# Fitting a nanobody to an F-box/RNI protein

The target was an F-box/RNI superfamily protein from the IRL clade, or possibly one domain of it. Its binding site, mostly loops with a little helix, mixed aromatic rings with positively charged side chains.

Target sequence: MIFIGIPHLLLIADCFPDLQVLDLNNLYGITGEGMCHVLRRCCNIRHLNLVCCSRLELRGINFEVPKLEVLNLSETMVDDETLHVISKSCRGLLQLLLKKCYHVTDKGVKHVVENCTQLTEINLRHCFQVHANVIVSMVFSRPSLKKINVPVLYHISQQERELLSRQGCLVC

Starting nanobody: EVQLVESGGGQVETGGSLRLSCQASGSVDGIELMAWFRQRPGKEREFVATIMIRTNEITYGSSVKGRFTISRDNAKSTVYLQMNSLKPEDTAVYYCYAYANGIDSWGQGTQVTVSS

Computed backbone of the complex, before any changes:
Amino acid sequence: MIFIGIPHLLLIADCFPDLQVLDLNNLYGITGEGMCHVLRRCCNIRHLNLVCCSRLELRGINFEVPKLEVLNLSETMVDDETLHVISKSCRGLLQLLLKKCYHVTDKGVKHVVENCTQLTEINLRHCFQVHANVIVSMVFSRPSLKKINVPVLYHISQQERELLSRQGCLVC
Amino acid sequence: EVQLVESGGGQVETGGSLRLSCQASGSVDGIELMAWFRQRPGKEREFVATIMIRTNEITYGSSVKGRFTISRDNAKSTVYLQMNSLKPEDTAVYYCYAYANGIDSWGQGTQVTVSS
Repeated sequence: MIFIGIPHLLLIADCFPDLQVLDLNNLYGITGEGMCHVLRRCCNIRHLNLVCCSRLELRGINFEVPKLEVLNLSETMVDDETLHVISKSCRGLLQLLLKKCYHVTDKGVKHVVENCTQLTEINLRHCFQVHANVIVSMVFSRPSLKKINVPVLYHISQQERELLSRQGCLVC
Repeated sequence: EVQLVESGGGQVETGGSLRLSCQASGSVDGIELMAWFRQRPGKEREFVATIMIRTNEITYGSSVKGRFTISRDNAKSTVYLQMNSLKPEDTAVYYCYAYANGIDSWGQGTQVTVSS
């Protein structure tokens, strides 16, 4: 395939402005510029899957995406600066999936918790730079959280999991 | 099922170097990634370095970047951690970690002590 890029995304945006679900898993040629055009034009997108989009750069988002509820960025190069931008633009997020996002640290997660006030689920599996004390802090500071997939379970004791469950949050 | 055995720990002076080894055995064909973690006295276990087996993509924790190097020998199912310019703050038990077929596997750890 010679290209899977901006021309196809623009066609989708022009033809389907009411699109609510967009799954672009493991597509090469998806750029930040192309995705920004789609998000501006398809303002009703609630679910966006960008798993394994290795060339994706979203730091350029400078507009609101308030209807986005589910964002899957697993296996991308997303970092703390990008999460800061995303969290400010996508304040209505309910689920954020960051499995194997090795460049995300405690800082990026704190940005998400501060700005995504309706967040109910976050998947941090194999985000090895996110530590247990931040996960505990998130649950107490964001009561809407109901489920967290932790980077590795080695630091969350049975007693801690029970405590977090009493706060209404399943830690897995 | 994967078993992990660390070696190469010991005592070294500030500024010195050590190389840790982690040998994997058992169902090693399914290993997706291997990593090093450490636990300093009185601290939580923290990430040191990881290597993705399929792609050889490497990531380091911020406190060790530039001083430690992770590498592997695919023929021996072994991952190494070269630790240079060691500081007293690097004193810890170092743990090998592998993720294979949905299962987390940990080694028993090897002590590294960096003296003043």

Every structure and binding outcome here was predicted, and none was measured. Residues are numbered sequentially along each chain, without an antibody scheme.

## Salt bridges and aromatic contacts across the CDRs

The first mutant, Glu32Asp + Asp104Ser, altered two binder acids, which paired with target Lys100 and Arg125 respectively. Given these edits, the binder was predicted to bind far worse. No reliable complex emerged, though losing the charge opposite Arg125 may have hurt.

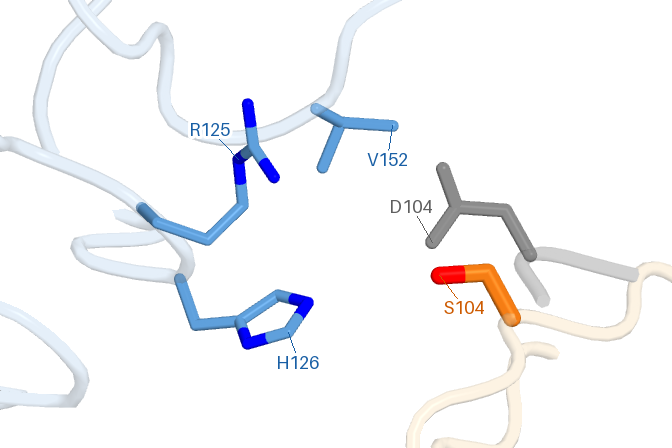
Asp104Ser, with the old side chain in gray, the new one in orange, and target Arg125, His126 and Val152 in blue. Throughout, dashed lines are the polar contacts of just the one model drawn; the text goes by what most predictions agree on, which may be fewer bonds.

Glu32Thr + Tyr97Leu replaced the partner of target Lys100 and a CDR3 tyrosine that hydrogen-bonded to target His126 and lay against Phe128. The computed call was a loss. The pose was uncertain, but neither replacement could reproduce the original polar chemistry.

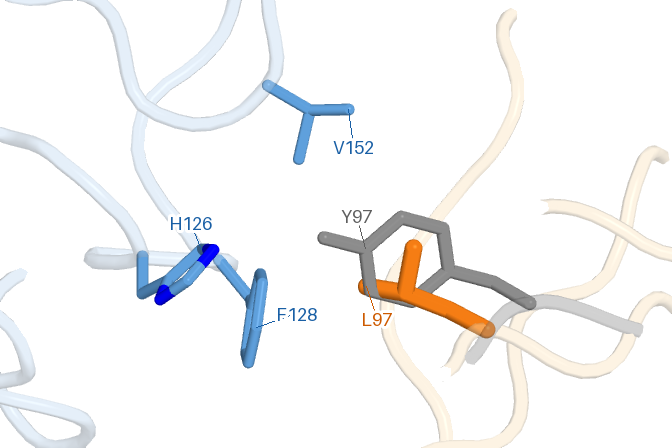
Tyr97Leu beside target His126, Phe128 and Val152.

Met52Trp + Thr59Asn changed two CDR2 residues resting on target Tyr102. This mutant was expected to bind much less tightly than the start. It could not be placed with confidence, so crowding by tryptophan is only a guess.

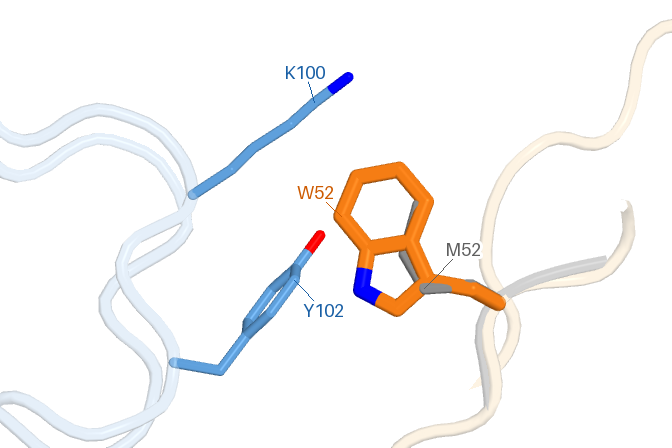
Met52Trp, laid onto the earlier design's pose, near target Lys100 and Tyr102.

Thr59Ser + Asp104Pro trimmed a contact with target Tyr102 and replaced the acid facing Arg125. Expected binding was far weaker than the start's. No dependable pose explained why, although proline both removes the charge and constrains the backbone.

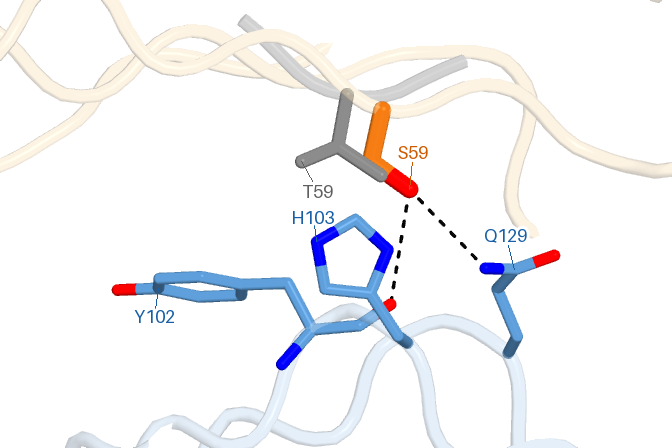
Thr59Ser near target Tyr102, His103 and Gln129.

Tyr99Trp + Asp104Tyr enlarged two CDR3 residues, one touching target His126 and the other paired with Arg125. With these edits, modelled binding was much worse. The geometry was unresolved, leaving added bulk and lost charge as possible causes.

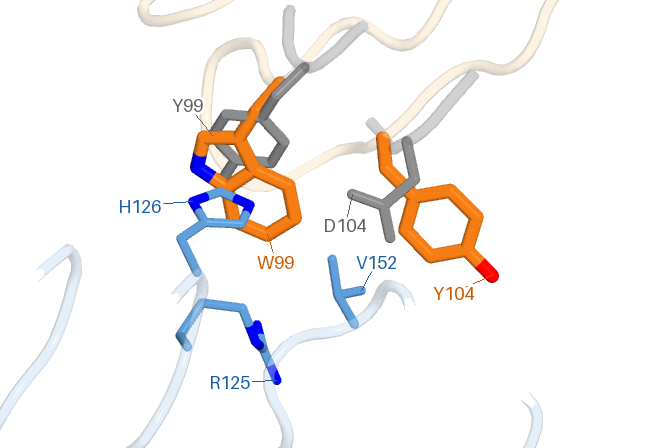
Tyr99Trp + Asp104Tyr beside target Arg125, His126 and Val152.

Thr59Val + Tyr97Arg altered a neighbor of target Tyr102 and the ring that met His126 and Phe128. The prediction was a large loss. There was no trustworthy pose, but arginine may be a poor substitute for a ring on this already basic surface.

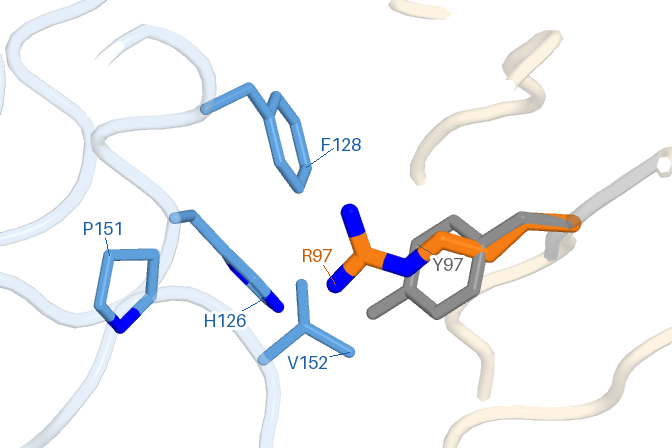
Tyr97Arg, overlaid on the earlier design's pose, with target His126, Phe128, Pro151 and Val152.

## Around target Arg125 and His126

Tyr99Ser + Gly102Asp, also made on the starting design, removed a ring touching target His126 and put an acid where glycine had no steady contact. The mutant was predicted to bind more tightly and became the best design so far, carrying both edits forward.

Binder Asp102 formed salt bridges with target Lys99 and Arg125, plus a backbone hydrogen bond to Arg125. Binder Ser99 only grazed the target, while Leu33 gained contact with target His126. The acid probably complemented the basic patch, and serine may have made room for it, but this pair did not separate their effects.

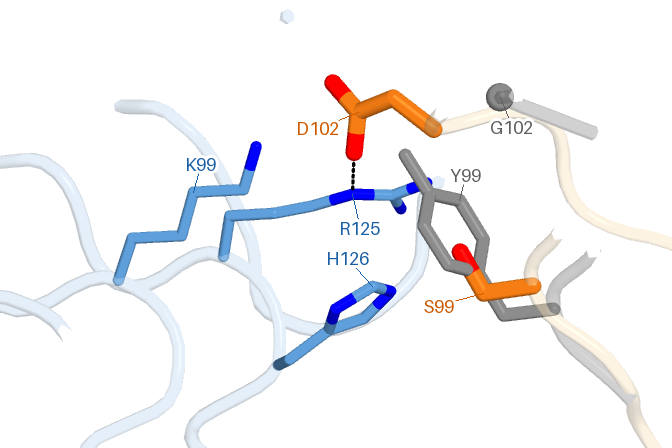
Tyr99Ser + Gly102Asp with target Lys99, Arg125 and His126.

Leu33Trp + Ser99Asn enlarged the CDR1 leucine lying against target His126 and Phe128, along with the lightly engaged serine. Expected binding was much weaker than for the best design so far. The complex was too uncertain to interpret, though space here may be limited.

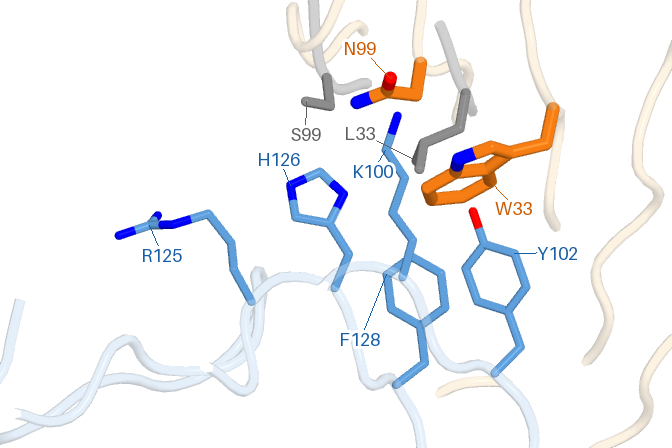
Leu33Trp + Ser99Asn among target Lys100, Tyr102, Arg125, His126 and Phe128.

Thr59Arg + Asp102Gln changed a contact with target Tyr102 and neutralized the acid bridging target Lys99 and Arg125. Given this pair, the binder was predicted to bind worse. Its Arg59 still touched the tyrosine and its Ser99 gained a hydrogen bond to target His126, but Gln102 merely brushed Arg125. The missing salt bridges are a likely explanation.

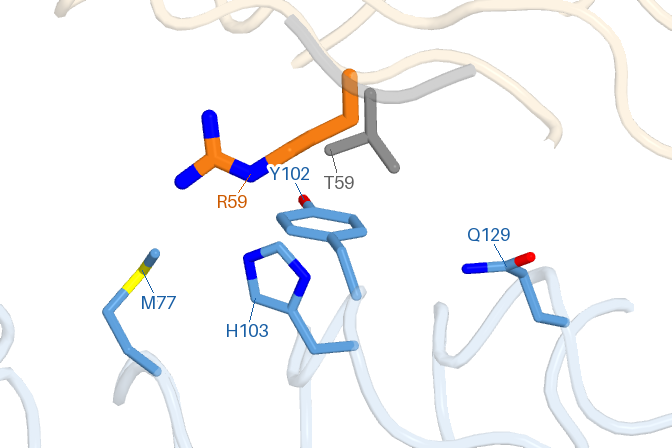
Thr59Arg near target Met77, Tyr102, His103 and Gln129.

## From target Lys100 to Phe128

Glu32Asp + Met52Glu shortened the acid paired with target Lys100 and replaced a methionine that by now hardly reached target Tyr102. The computed call was a gain, and both edits joined the best design so far.

Binder Asp32 kept the salt bridge, Glu52 lay against target Tyr102 and hydrogen-bonded to it, and binder Ser99 gained a hydrogen bond to target His126. These contacts plausibly outweighed placing Glu52 near the like charge of target Glu75, although neither edit was tested alone.

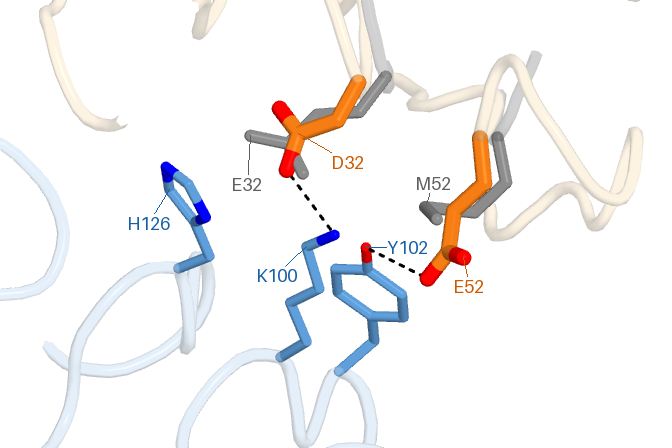
Glu32Asp + Met52Glu with target Lys100, Tyr102 and His126.

Leu33Phe + Tyr97Arg changed two residues that both met target His126 and Phe128, with the tyrosine also reaching Val152. The mutant was expected to bind far less tightly than the best design so far. Like the earlier Arg97 mutant, it had no convincing pose, which suggests that the tyrosine mattered.

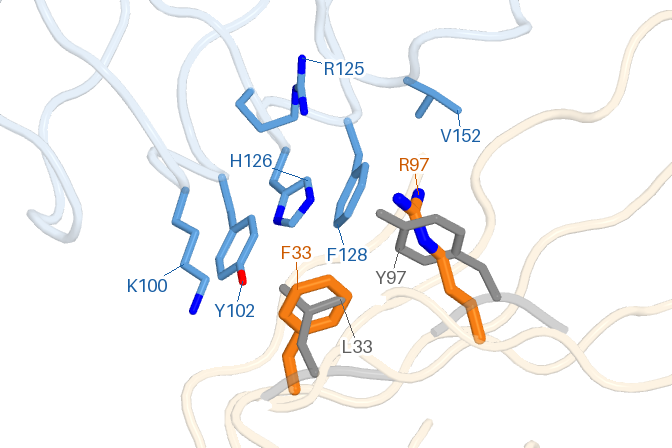
Leu33Phe + Tyr97Arg with target residues including His126, Phe128 and Val152.

Asp32Glu + Leu33Glu lengthened the partner of target Lys100 and put a charge in place of the leucine on His126 and Phe128. Predicted binding was far weaker. Binder Glu33 hydrogen-bonded to target Tyr102 and His126, but binder Glu52 took over the Lys100 salt bridge from position 32. The binder also lost hydrogen bonds from Ser99 and Asp104, and Trp106 left target Tyr154. The new polar contacts apparently did not repay the wider disruption.

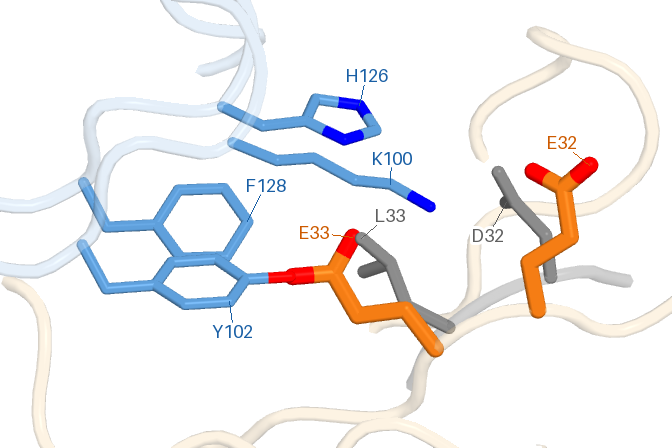
Asp32Glu + Leu33Glu near target Lys100, Tyr102, His126 and Phe128.

## Target Tyr102 and the basic patch

Glu52Met + Ser99Tyr restored two starting residues at positions that hydrogen-bonded to target Tyr102 and His126. With these reversions, the binder was predicted to do much worse. Both residues touched the target without those bonds, and binder Asp102 lost its salt bridge and backbone hydrogen bond to target Arg125. A large residue at binder position 99 may therefore hinder the nearby acid.

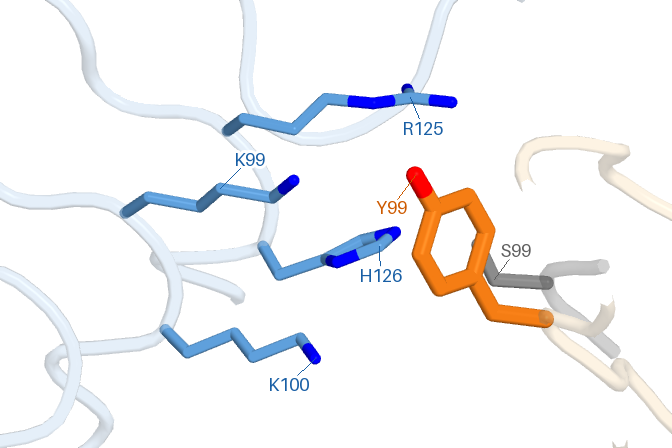
Ser99Tyr beside target Lys99, Lys100, Arg125 and His126.

Thr50Tyr + Asp102Tyr replaced a threonine touching target Tyr102 and Phe128, and the acid holding Arg125. The modelled result was a large loss. Binder Tyr50 kept both aromatic neighbors, but the tyrosine at binder position 102 only skimmed target Lys99 and Arg125. Binder Leu33 and Ser99 also lost their contacts with target His126. Removing the salt bridge probably contributed.

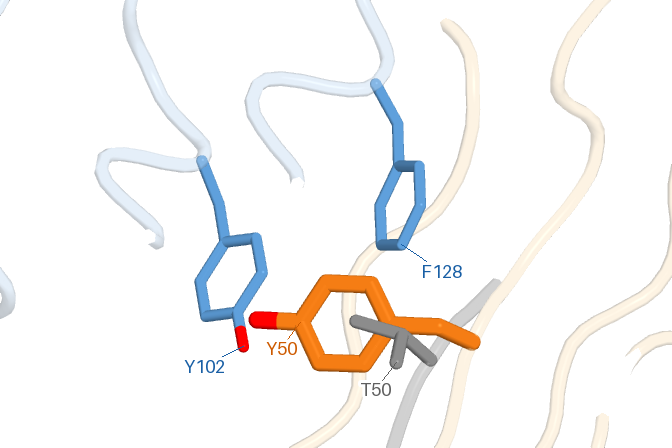
Thr50Tyr with target Tyr102 and Phe128.

Glu52Trp + Asp102Glu exchanged the hydrogen-bond partner of target Tyr102 for a large ring and lengthened the acid at Arg125. The mutant was expected to bind much less tightly. Binder Trp52 lay against the tyrosine without the hydrogen bond, while Glu102 paired with target Lys99 and Arg125 but lacked the backbone bond. Hydrogen bonds from binder Ser99 and Asp104 disappeared too, so keeping the charge was apparently not enough.

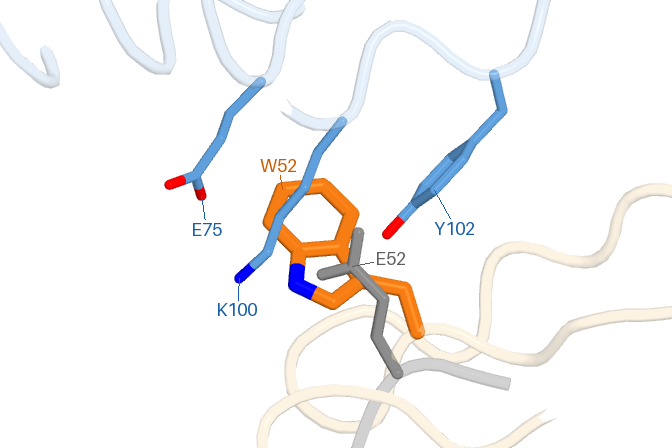
Glu52Trp near target Glu75, Lys100 and Tyr102.

Leu33Phe + Ser99Arg enlarged the leucine on target His126 and Phe128 and the serine bonded to His126. Expected binding was far weaker than for the best design so far. Binder Phe33 kept its neighbors and reached target Lys100, but Arg99 sat close to target Arg125, and binder Asp102 lost its backbone hydrogen bond. Charge repulsion and crowding are both plausible causes.

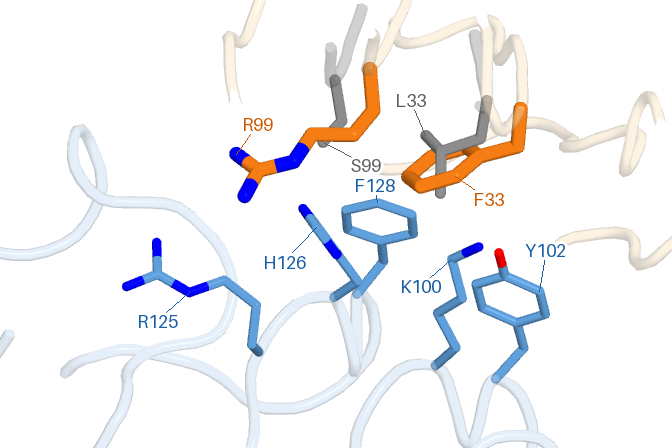
Leu33Phe + Ser99Arg among target Lys100, Tyr102, Arg125, His126 and Phe128.

Glu52Trp + Thr59Val made two neighbors of target Tyr102 more hydrophobic. Given these edits, the binder was predicted to bind worse. Both still touched the tyrosine, with Trp52 also reaching target Lys100 and Val59 reaching Gln129. The hydrogen bonds from binder positions 52 and 99 were gone, however, and the extra packing seemingly did not replace them.

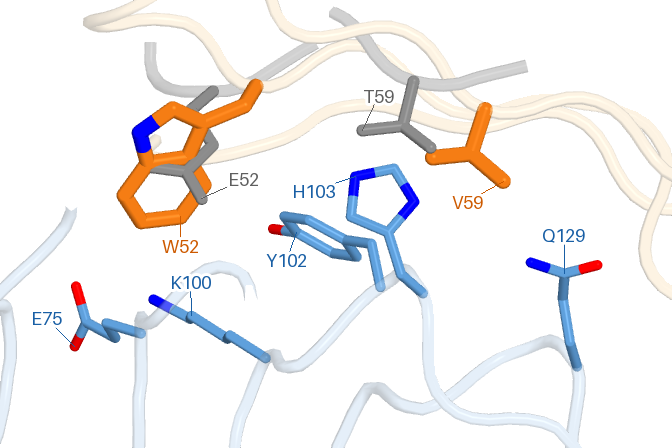
Glu52Trp + Thr59Val with target Glu75, Lys100, Tyr102, His103 and Gln129.

## The whole interface

The best design overall carried Glu32Asp + Met52Glu + Tyr99Ser + Gly102Asp. It was predicted to bind far better than the start, with a confidently modelled interface.

Final sequence: EVQLVESGGGQVETGGSLRLSCQASGSVDGIDLMAWFRQRPGKEREFVATIEIRTNEITYGSSVKGRFTISRDNAKSTVYLQMNSLKPEDTAVYYCYASANDIDSWGQGTQVTVSS

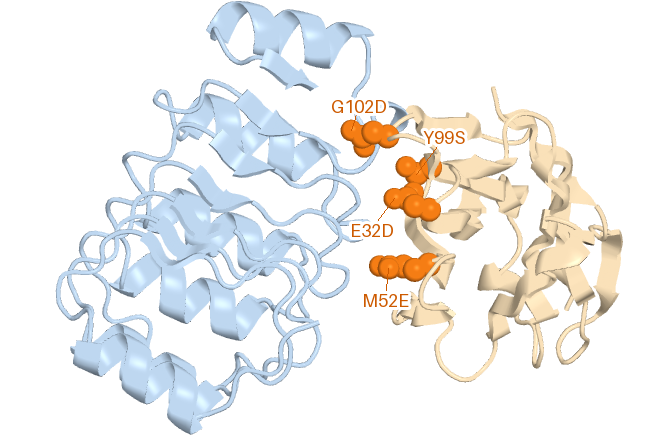
The final complex, with the target in pale blue, the binder in pale orange, and side chains that differ from the start as orange spheres.

The predictions favored a largely hydrophobic center, with binder Leu33, Phe37, Phe47, Thr50 and Tyr97 gathered around target Phe128, and binder Arg45 and Trp106 against target Tyr154. Around that center, they favored short acids facing positive charges: binder Asp32 for target Lys100, and binder Asp102 and Asp104 for target Arg125. Hydrogen bonds completed the fit, from binder Glu52 to target Tyr102 and from binder Tyr97 and a small Ser99 to target His126.

Because edits came in pairs, the rules for single positions remain inferences. On the binder, the predictions argued against larger or charged replacements for Leu33, tryptophan at 52, losing the ring at 97, bulk or positive charge at 99, and removing the acids at 102 or 104.